# Designing a minibinder against a bacterial nucleotidyltransferase domain protein

A phenylalanine on a helix of the target, the second of an adjacent pair, offers its aromatic ring in the middle of this binding site. The target is a bacterial nucleotidyltransferase domain-containing protein, and the binder is a 92-residue minibinder. All structures and outcomes here are computed predictions, untested by experiment.

Target sequence: MRPYIEAYRRRIRGARVSRRQRAELARELALGCAQKLADEFGATRVYLCGSLAEGRFRLTSDIDLAVEGLAPEKFFKASAAIARFARDFDVDLIPFETYKYQAEILEKGQILYECNREQSVAPAQCCPKKRAGEVE

Starting binder sequence: RVIFISGSNLLMEALVVKKNGRNWALTAIPSPSSGKEVYYRWQEIDEDELKVVRKLLRKYRRAKRRAKENGLEVVPYLSKDRLLRLLAELDQ

Folding the sequences together gives this model.
């Protein structure tokens, strides 16, 4: 009697932990995808949206990302790169600037990456491109 | 032929043509100024990008089927005449 009950409890706990563990892994991968979009593709802001951002992630859920500052011609290559990075999950990439439901992302989403706002203040040096946010 | 595929009504329209051993995707990029106008460009794509395009096509086909099941008509962004002109441009 007792071994049966313990096996049943273990099964239930395992399923719950697996869902929680999968959501935690999905968030970690979403952060890595956001960083990759910024570093390799020039994204200026990346949002987490969908079920993961809203706390209702399931074992079969996709990772939904919205991106600002991604050149349209880079969309397929960027999508392929983050798909390789997060291979255990399906990742959907949304171009934020043209997305019909931007307000929903702003309300229910979470910012995963936002470009640094520090600025060089010397007007004569505003031309150095790579140095944005550096110095002073 | 595809319409942009997303749960947002923003679907990437993608048509893939193989030419001289290379894959070319036709993409529709919505105009920021109107949201109804789109710009079409041919992009040479590699195998990993082709997998992305095929995934978007499958999602579009599912969305199209569900729209029809709910009594909605799916209207393509790209007319037959425009498609033929874009195909001719690729041959150059």
């Amino acid at each position: 009697m007792r071994p049966y009950i313990e096996a049943y409890r273990r099964r239930i706990r395992g399923a719950r932990v697996s869902r929680r563990q999968r959501a935690e892994l999905a968030r970690e991968l979403a952060l890595g995808c956001a960083q990759k979009l910024a570093d390799e593709f020039g994204a200026t802001r990346v949002y987490l949206c969908g079920s993961l951002a809203e706390g209702r992630f399931r074992l079969t859920s996709d990772i939904d990302l919205a991106v600002e500052g991604l050149a349209p011609e880079k969309f397929f290559k960027a999508s392929a790169a983050i798909a390789r990075f997060a291979r255990d999950f399906d990742v959907d990439l949304i171009p934020f600037e043209t997305y019909k439901y931007q307000a929903e992302i702003l309300e229910k989403g979470q910012i995963l990456y936002e470009c640094n706002r520090e600025q060089s203040v010397a007007p004569a040096q505003c031309c150095p491109k790579k140095r944005a946010g550096e110095v002073e | 032929r595809v319409i942009f595929i997303s749960g947002s009504n923003l679907l990437m329209e993608a048509l893939v043509v193989k030419k001289n051993g290379r894959n070319w995707a036709l993409t529709a990029i919505p105009s920021p100024s109107s949201g109804k106008e789109v710009y079409y460009r041919w992009q040479e794509i590699d195998e990993d990008e082709l997998k992305v395009v095929r995934k978007l096509l499958r999602k579009y086909r599912r969305a199209k089927r569900r729209a029809k099941e709910n009594g909605l008509e799916v209207v393509p962004y790209l007319s037959k005449d425009r498609l033929l002109r874009l195909l001719a441009e690729l041959d150059q």

That phenylalanine is F76, and in the starting design the binder's first helix lays E49 and V53 against it. From the binder's strands, M12, I29 and P30 meet target F75, P72 and T98, respectively. Salt bridges flank this nonpolar center: binder D46 and E49 pair with target K77, D48 with target R84, K55 with target D90 and D92, and K59 with target D62 and D92. Each variant is built on the current lead, initially the starting design, and compared with it.

## 1. T27→V and L56→P

With T27→V and L56→P, the design ranks far worse, and both edits are dropped. Binder T27, on the second strand, only grazes target F76, while L56, in the first helix, grazes F75 and F76. The variant has no reliably modelled complex. Proline lacks the backbone NH that a helix needs, making it the likelier culprit, though neither edit is isolated.

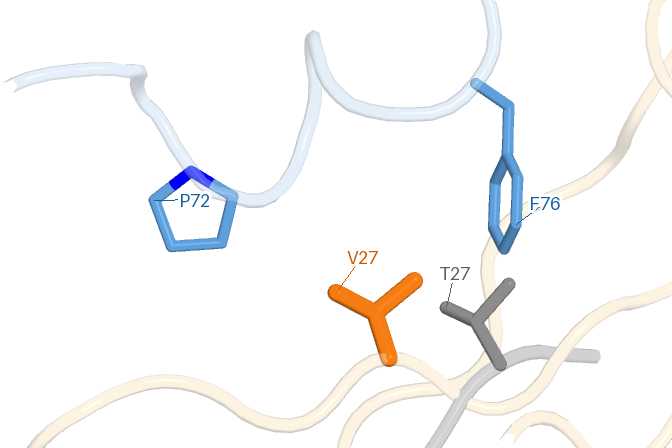
T27→V near target P72 and F76, with the old side chain in gray, the new one in orange and target residues in blue. Throughout, dashed lines are the polar contacts of just the one model drawn; some don't hold up in repeat predictions, and the text doesn't count them.

## 2. Q43→F and L56→F

Q43→F with L56→F comes out behind in the prediction and is not kept. On the binder's third strand, Q43 hydrogen-bonds to the backbone of target E73, whereas F43 can only rest against that residue. Binder F56 reaches target F75 and F76 more fully than leucine does, and the binder shifts position. The added aromatic contact may not repay the lost hydrogen bond.

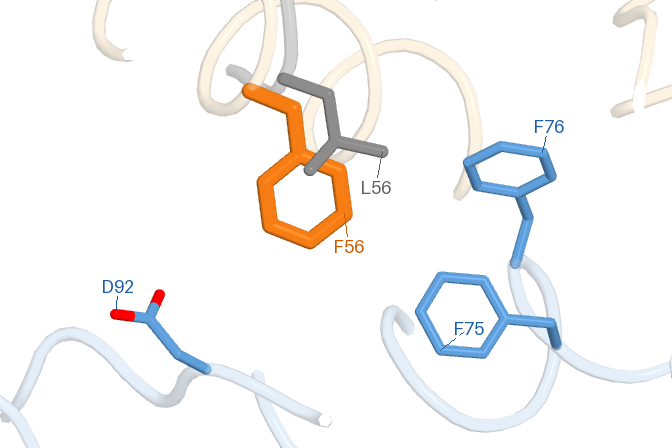
L56→F beside target F75, F76 and D92.

## 3. T27→L and P30→Y

The variant carrying T27→L and P30→Y ranks better and becomes the current lead. Both edits lie on the second strand. Where threonine only brushes target F76, the longer, nonpolar L27 settles against F75 and F76. Y30, meanwhile, loses most of proline's contact with target T98.

The binder repositions, bringing its L11 against target K100, M12 against P95 and A14 against F76, while its D46 gives up the salt bridge to target K77. Better burial of the phenylalanines is a plausible source of the gain, but Y30 could also contribute.

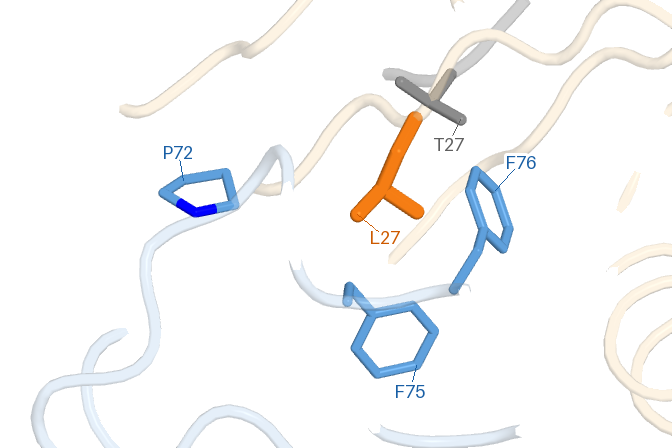
T27→L with target P72, F75 and F76.

## 4. L11→K and I29→M

Together, L11→K and I29→M leave the ranking about the same, so the current lead stays. Binder loop residue L11 lies along target T98, Y99 and K100; lysine keeps only T98, adding a backbone-to-backbone hydrogen bond there. On the second strand, M29 retains isoleucine's contacts with target P72 and T98 and also reaches P95. Binder D46 regains its salt bridge to target K77. Gains and losses may cancel.

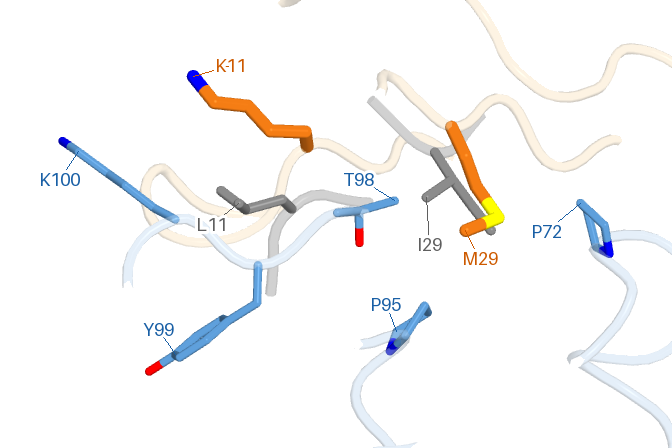
I29→M and L11→K among target P72, P95, T98, Y99 and K100.

## 5. L27→M and E49→K

L27→M with E49→K is predicted to diminish binding sharply, and the pair is discarded. In the current lead, L27 covers target F75 and F76. Helix residue E49 lies against target F76 and K77, holding the latter by a salt bridge and a hydrogen bond to its backbone. The variant cannot be placed with confidence. Putting a positive charge beside K77 is a likely problem, although the more flexible methionine may share the blame.

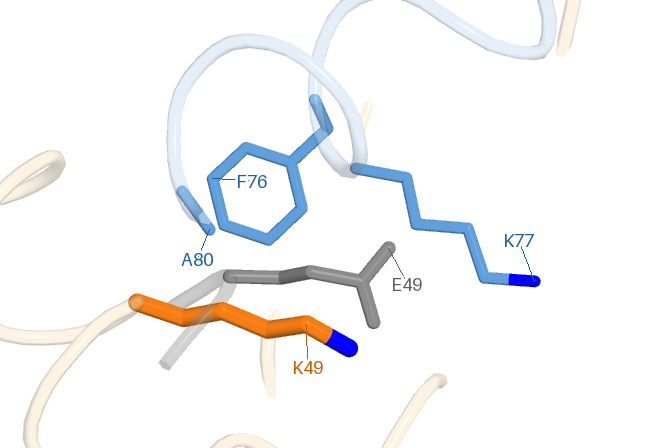
E49→K near target F76, K77 and A80.

## 6. I29→M and E37→P

Combining I29→M with E37→P comes out level in the prediction, and neither edit is carried forward. Binder M29 again adds target P95 to the contacts with P72 and T98. Loop position 37 has no lasting contact with the target as either glutamate or proline. Methionine's extra reach appears to bring little.

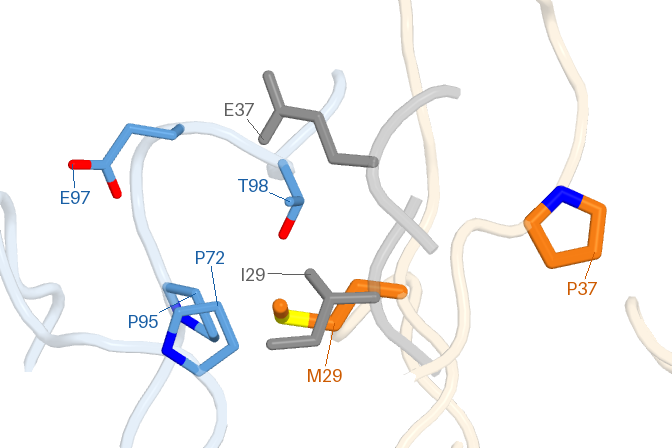
I29→M and E37→P, shown with target P72, P95, E97 and T98.

## 7. L10→M and D46→Y

The loop edits L10→M and D46→Y rank lower and are set aside. Binder position 10 sits against target I94 with either side chain. D46 only skims target K77, and tyrosine loses even that. Nearby binder E49 also loses its salt bridge to K77, so weaker charge pairing around this lysine may explain the decline.

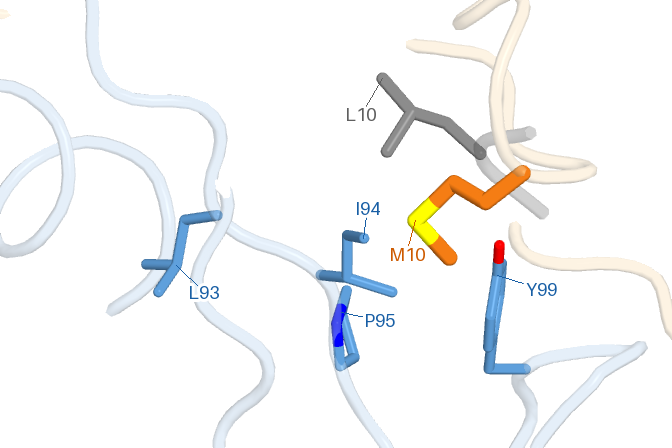
L10→M beside target L93, I94, P95 and Y99.

## 8. N9→T and L11→K

N9→T plus L11→K is expected to leave affinity about unchanged, and the current lead stands. Binder N9 hardly reaches target Y99, while threonine nestles against Y99 and Y101 and forms a backbone-to-backbone hydrogen bond with K100. In the same loop, K11 trades leucine's contacts with target T98, Y99 and K100 for a backbone hydrogen bond to T98. One part of the loop may be losing what another gains.

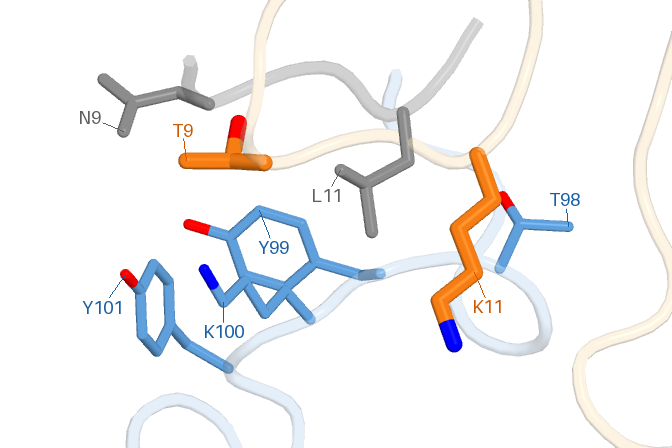
N9→T and L11→K alongside target T98, Y99, K100 and Y101.

## 9. L11→W and L56→M

With L11→W and L56→M, the design ranks about even with the current lead and is not adopted. The bulky tryptophan keeps only a faint touch on target T98, where leucine spans T98 through K100. In the binder's helix, M56 turns a glancing contact with target F75 into a fuller one. The effects may offset each other, or both may be small.

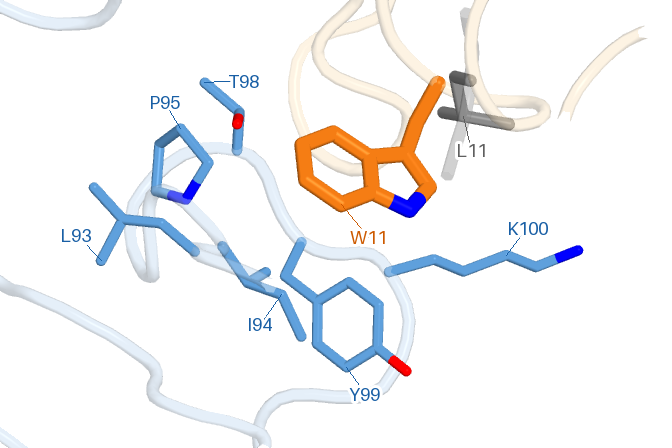
L11→W with target L93 through P95 and T98 through K100.

## 10. N9→T and A28→I

N9→T with A28→I comes out ahead in the prediction, and both edits enter the current lead. Binder T9 again replaces asparagine's marginal contact, fitting against target Y99 and Y101 and bonding to the K100 backbone. Its small, branched side chain may help set the loop against the rings.

Position 28, on the binder's second strand, has no persistent target contact before or after. Unlike variant 8, this one retains L11, which may let T9 pay off. Isoleucine also favors strands and could steady the fold, so neither edit earns sole credit.

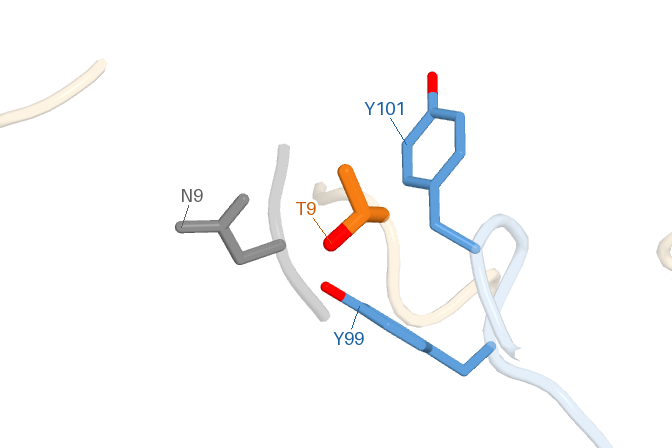
N9→T beside target Y99 and Y101.

## 11. L10→G and V75→D

L10→G and V75→D together are expected to reduce affinity greatly and are rejected. Binder L10 rests on target I94 and Y99, but glycine merely brushes T98. Binder T9 also comes off target Y99, and K55 loses its salt bridge to target D90. Glycine removes a nonpolar side chain and probably loosens the loop. Binder loop position 75 makes no steady target contact either way, though a charge there could disturb the fold.

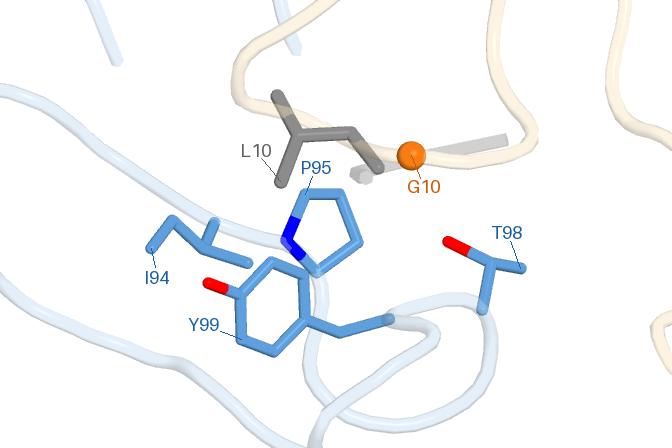
L10→G near target I94, P95, T98 and Y99.

## 12. T9→V and E49→I

The pair T9→V and E49→I ranks far lower, leaving the current lead in place. Valine has threonine's shape without its hydroxyl, yet it only skims target Y99, K100 and Y101, and the backbone hydrogen bond disappears. Binder I49 still meets target F76 but loses glutamate's contact and hydrogen bond with K77. Both edits remove a polar group, and either loss could matter.

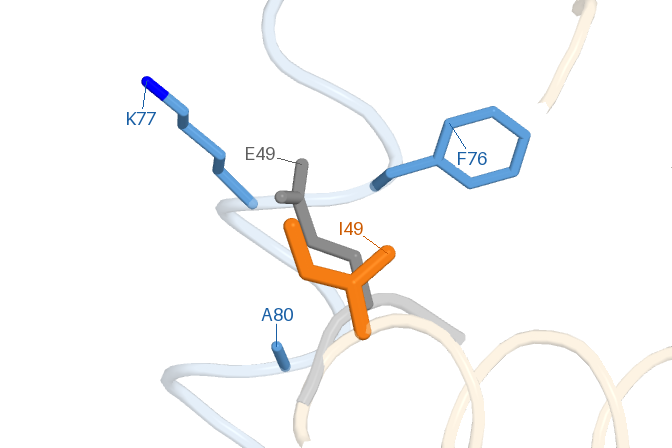
E49→I with target F76, K77 and A80.

## 13. I29→L and V52→A

I29→L with V52→A ranks worse and is not retained. The partners stay the same: target P72 and T98 for binder strand position 29, and target S79 and A80 for helix position 52. The contacts therefore do not explain the result. The smaller alanine may fill its space less well, or leucine may suit the strand less than isoleucine.

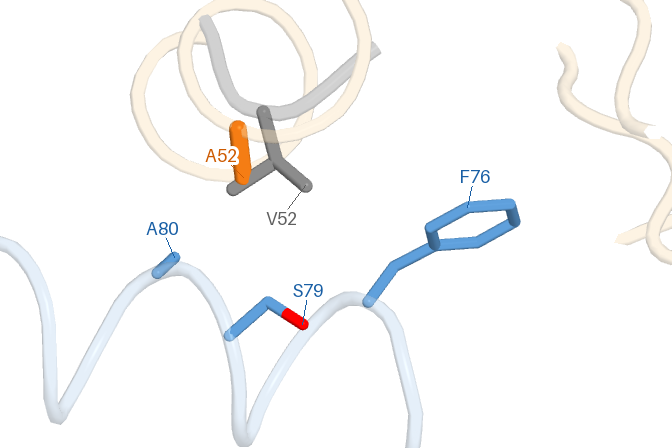
V52→A beside target F76, S79 and A80.

## 14. L11→V and E49→L

The prediction puts L11→V with E49→L far behind, so both are dropped. In the current lead, L11 touches target T98 and K100, and E49 engages target F76 and K77. No dependable arrangement emerges for the variant. Leucine cannot make glutamate's hydrogen bond to the K77 backbone, which fits the other losses involving position 49, but the shorter V11 may also cost contact.

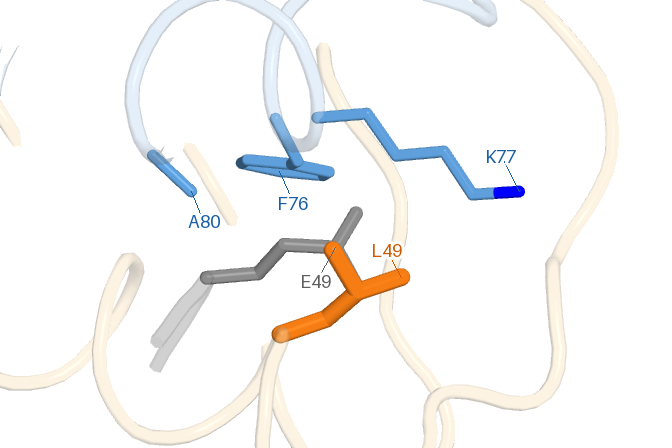
E49→L near target F76, K77 and A80.

## 15. L10→F and L56→P

L10→F and L56→P are predicted to diminish binding substantially, and the current lead is kept. Binder F10 loses leucine's hold on target I94 and Y99, and P56 loses a light touch on target F75. The backbone bond from binder T9 to target K100 goes too, and binder K55 lies against target D90 without its salt bridge. As in variant 1, proline may distort the helix, so the fault cannot be pinned on phenylalanine.

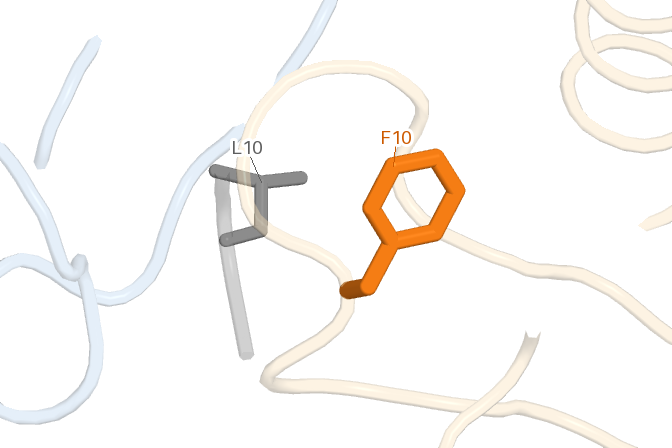
L10→F, with the old binder overlaid on the new pose and no target residue near enough to draw.

## 16. D46→W and K55→F

With D46→W and K55→F, the design ranks much worse and is discarded. In the binder's helix, K55 forms salt bridges with target D90 and D92 and a hydrogen bond to the V91 backbone. Phenylalanine touches these residues and target D62, but offers neither charge nor a hydrogen-bond donor, probably a poor match for an acidic patch.

Binder W46 has no steady target contact, and E49 loses its contact and hydrogen bond with target K77, although D48 gains packing against target R84. Either edit could be costly.

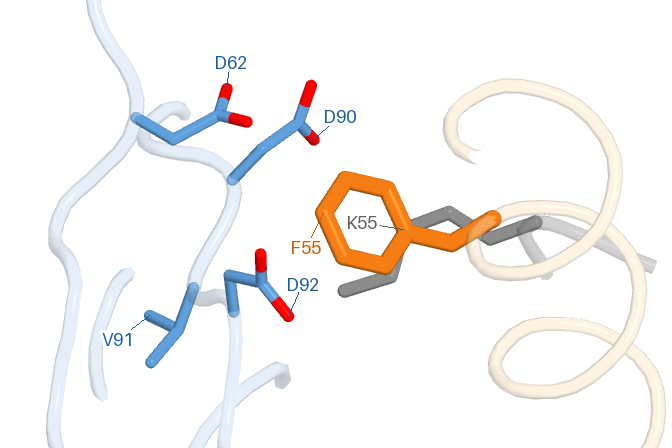
K55→F among target D62, D90, V91 and D92.

## 17. L26→K and R41→K

L26→K with R41→K comes out far behind in the prediction and is not taken up. Position 26, on the binder's second strand, grazes target F76 as either residue. On the third strand, R41 leans on target E73, a contact the shorter lysine loses. Binder Y40 gains target P72, but T9 loses target Y99 and its bond to K100, and L11 leaves target T98. These wider changes suggest that the edits unsettle the sheet or its placement.

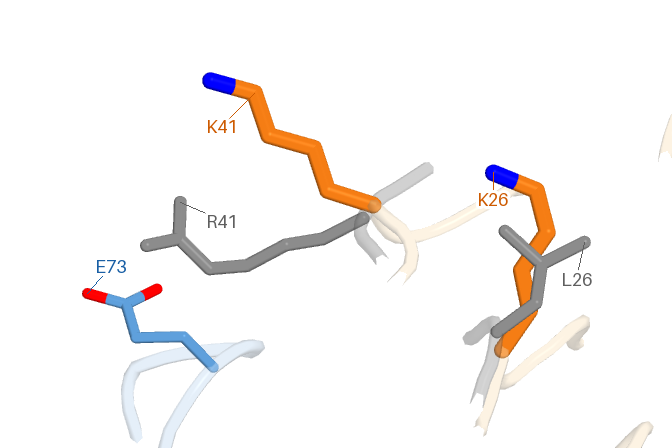
R41→K and L26→K, shown with target E73.

## 18. L10→Y and D48→I

L10→Y plus D48→I is expected to reduce affinity markedly, and neither edit is kept. Binder Y10 holds target I94 but loses Y99, and neighboring T9 loses its backbone bond to target K100. In the helix, I48 swaps aspartate's salt bridge with target R84 for nonpolar contact with A80 and R84. Binder K55 likewise touches target D90 without a salt bridge. An oversized loop residue and lost charge pairing are both plausible causes.

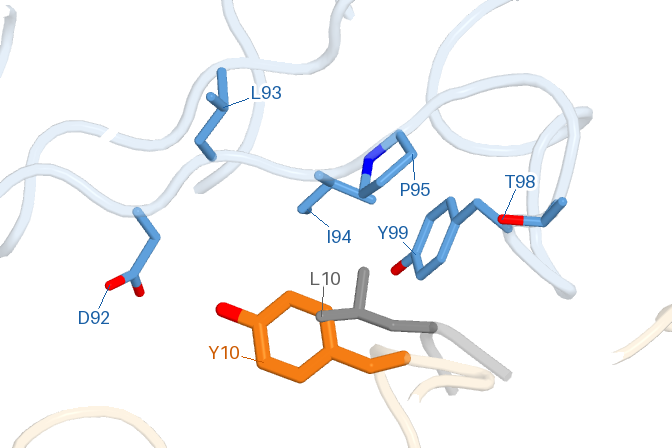
L10→Y with target D92 through P95, T98 and Y99.

## The final design

The best design is variant 10, which carries N9→T, T27→L, A28→I and P30→Y. It ranks far better than the starting design, and its interface is predicted with confidence.

Final binder sequence: RVIFISGSTLLMEALVVKKNGRNWALLIIYSPSSGKEVYYRWQEIDEDELKVVRKLLRKYRRAKRRAKENGLEVVPYLSKDRLLRLLAELDQ

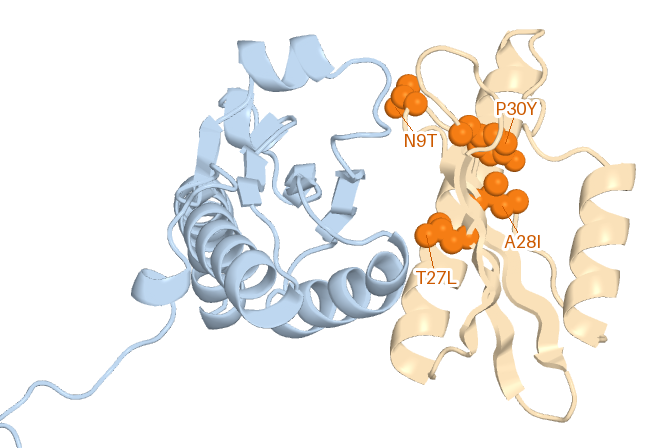
The final complex, with the target in pale blue, the binder in pale orange and side chains that differ from the start as orange spheres.

## What this target wants from a binder

The predictions favor nonpolar cover for target P72, F75 and F76, supplied by binder M12, A14, A25, L27, I29, Y39 and V53, with V52 against target S79 and A80. Along target I94 to Y101, they favor a binder loop with threonine at position 9 and leucine at 10. Position 11 seems more tolerant, and position 29 accepts methionine.

Around this center, the favored designs keep their polar partners. Binder Q43 and E49 hydrogen-bond to the backbone of target E73 and K77, respectively, and R41 reaches E73. Acidic D48 faces target R84, while K55 and K59 meet the target's patch of D62, D90 and D92.

Because the edits come in pairs, preferences at single positions remain inferences. With that limit, the predictions argue against proline in the first helix, glycine or aromatic rings at position 10, lysine or nonpolar replacements for E49, and trading a salt bridge or hydrogen bond for hydrophobic bulk.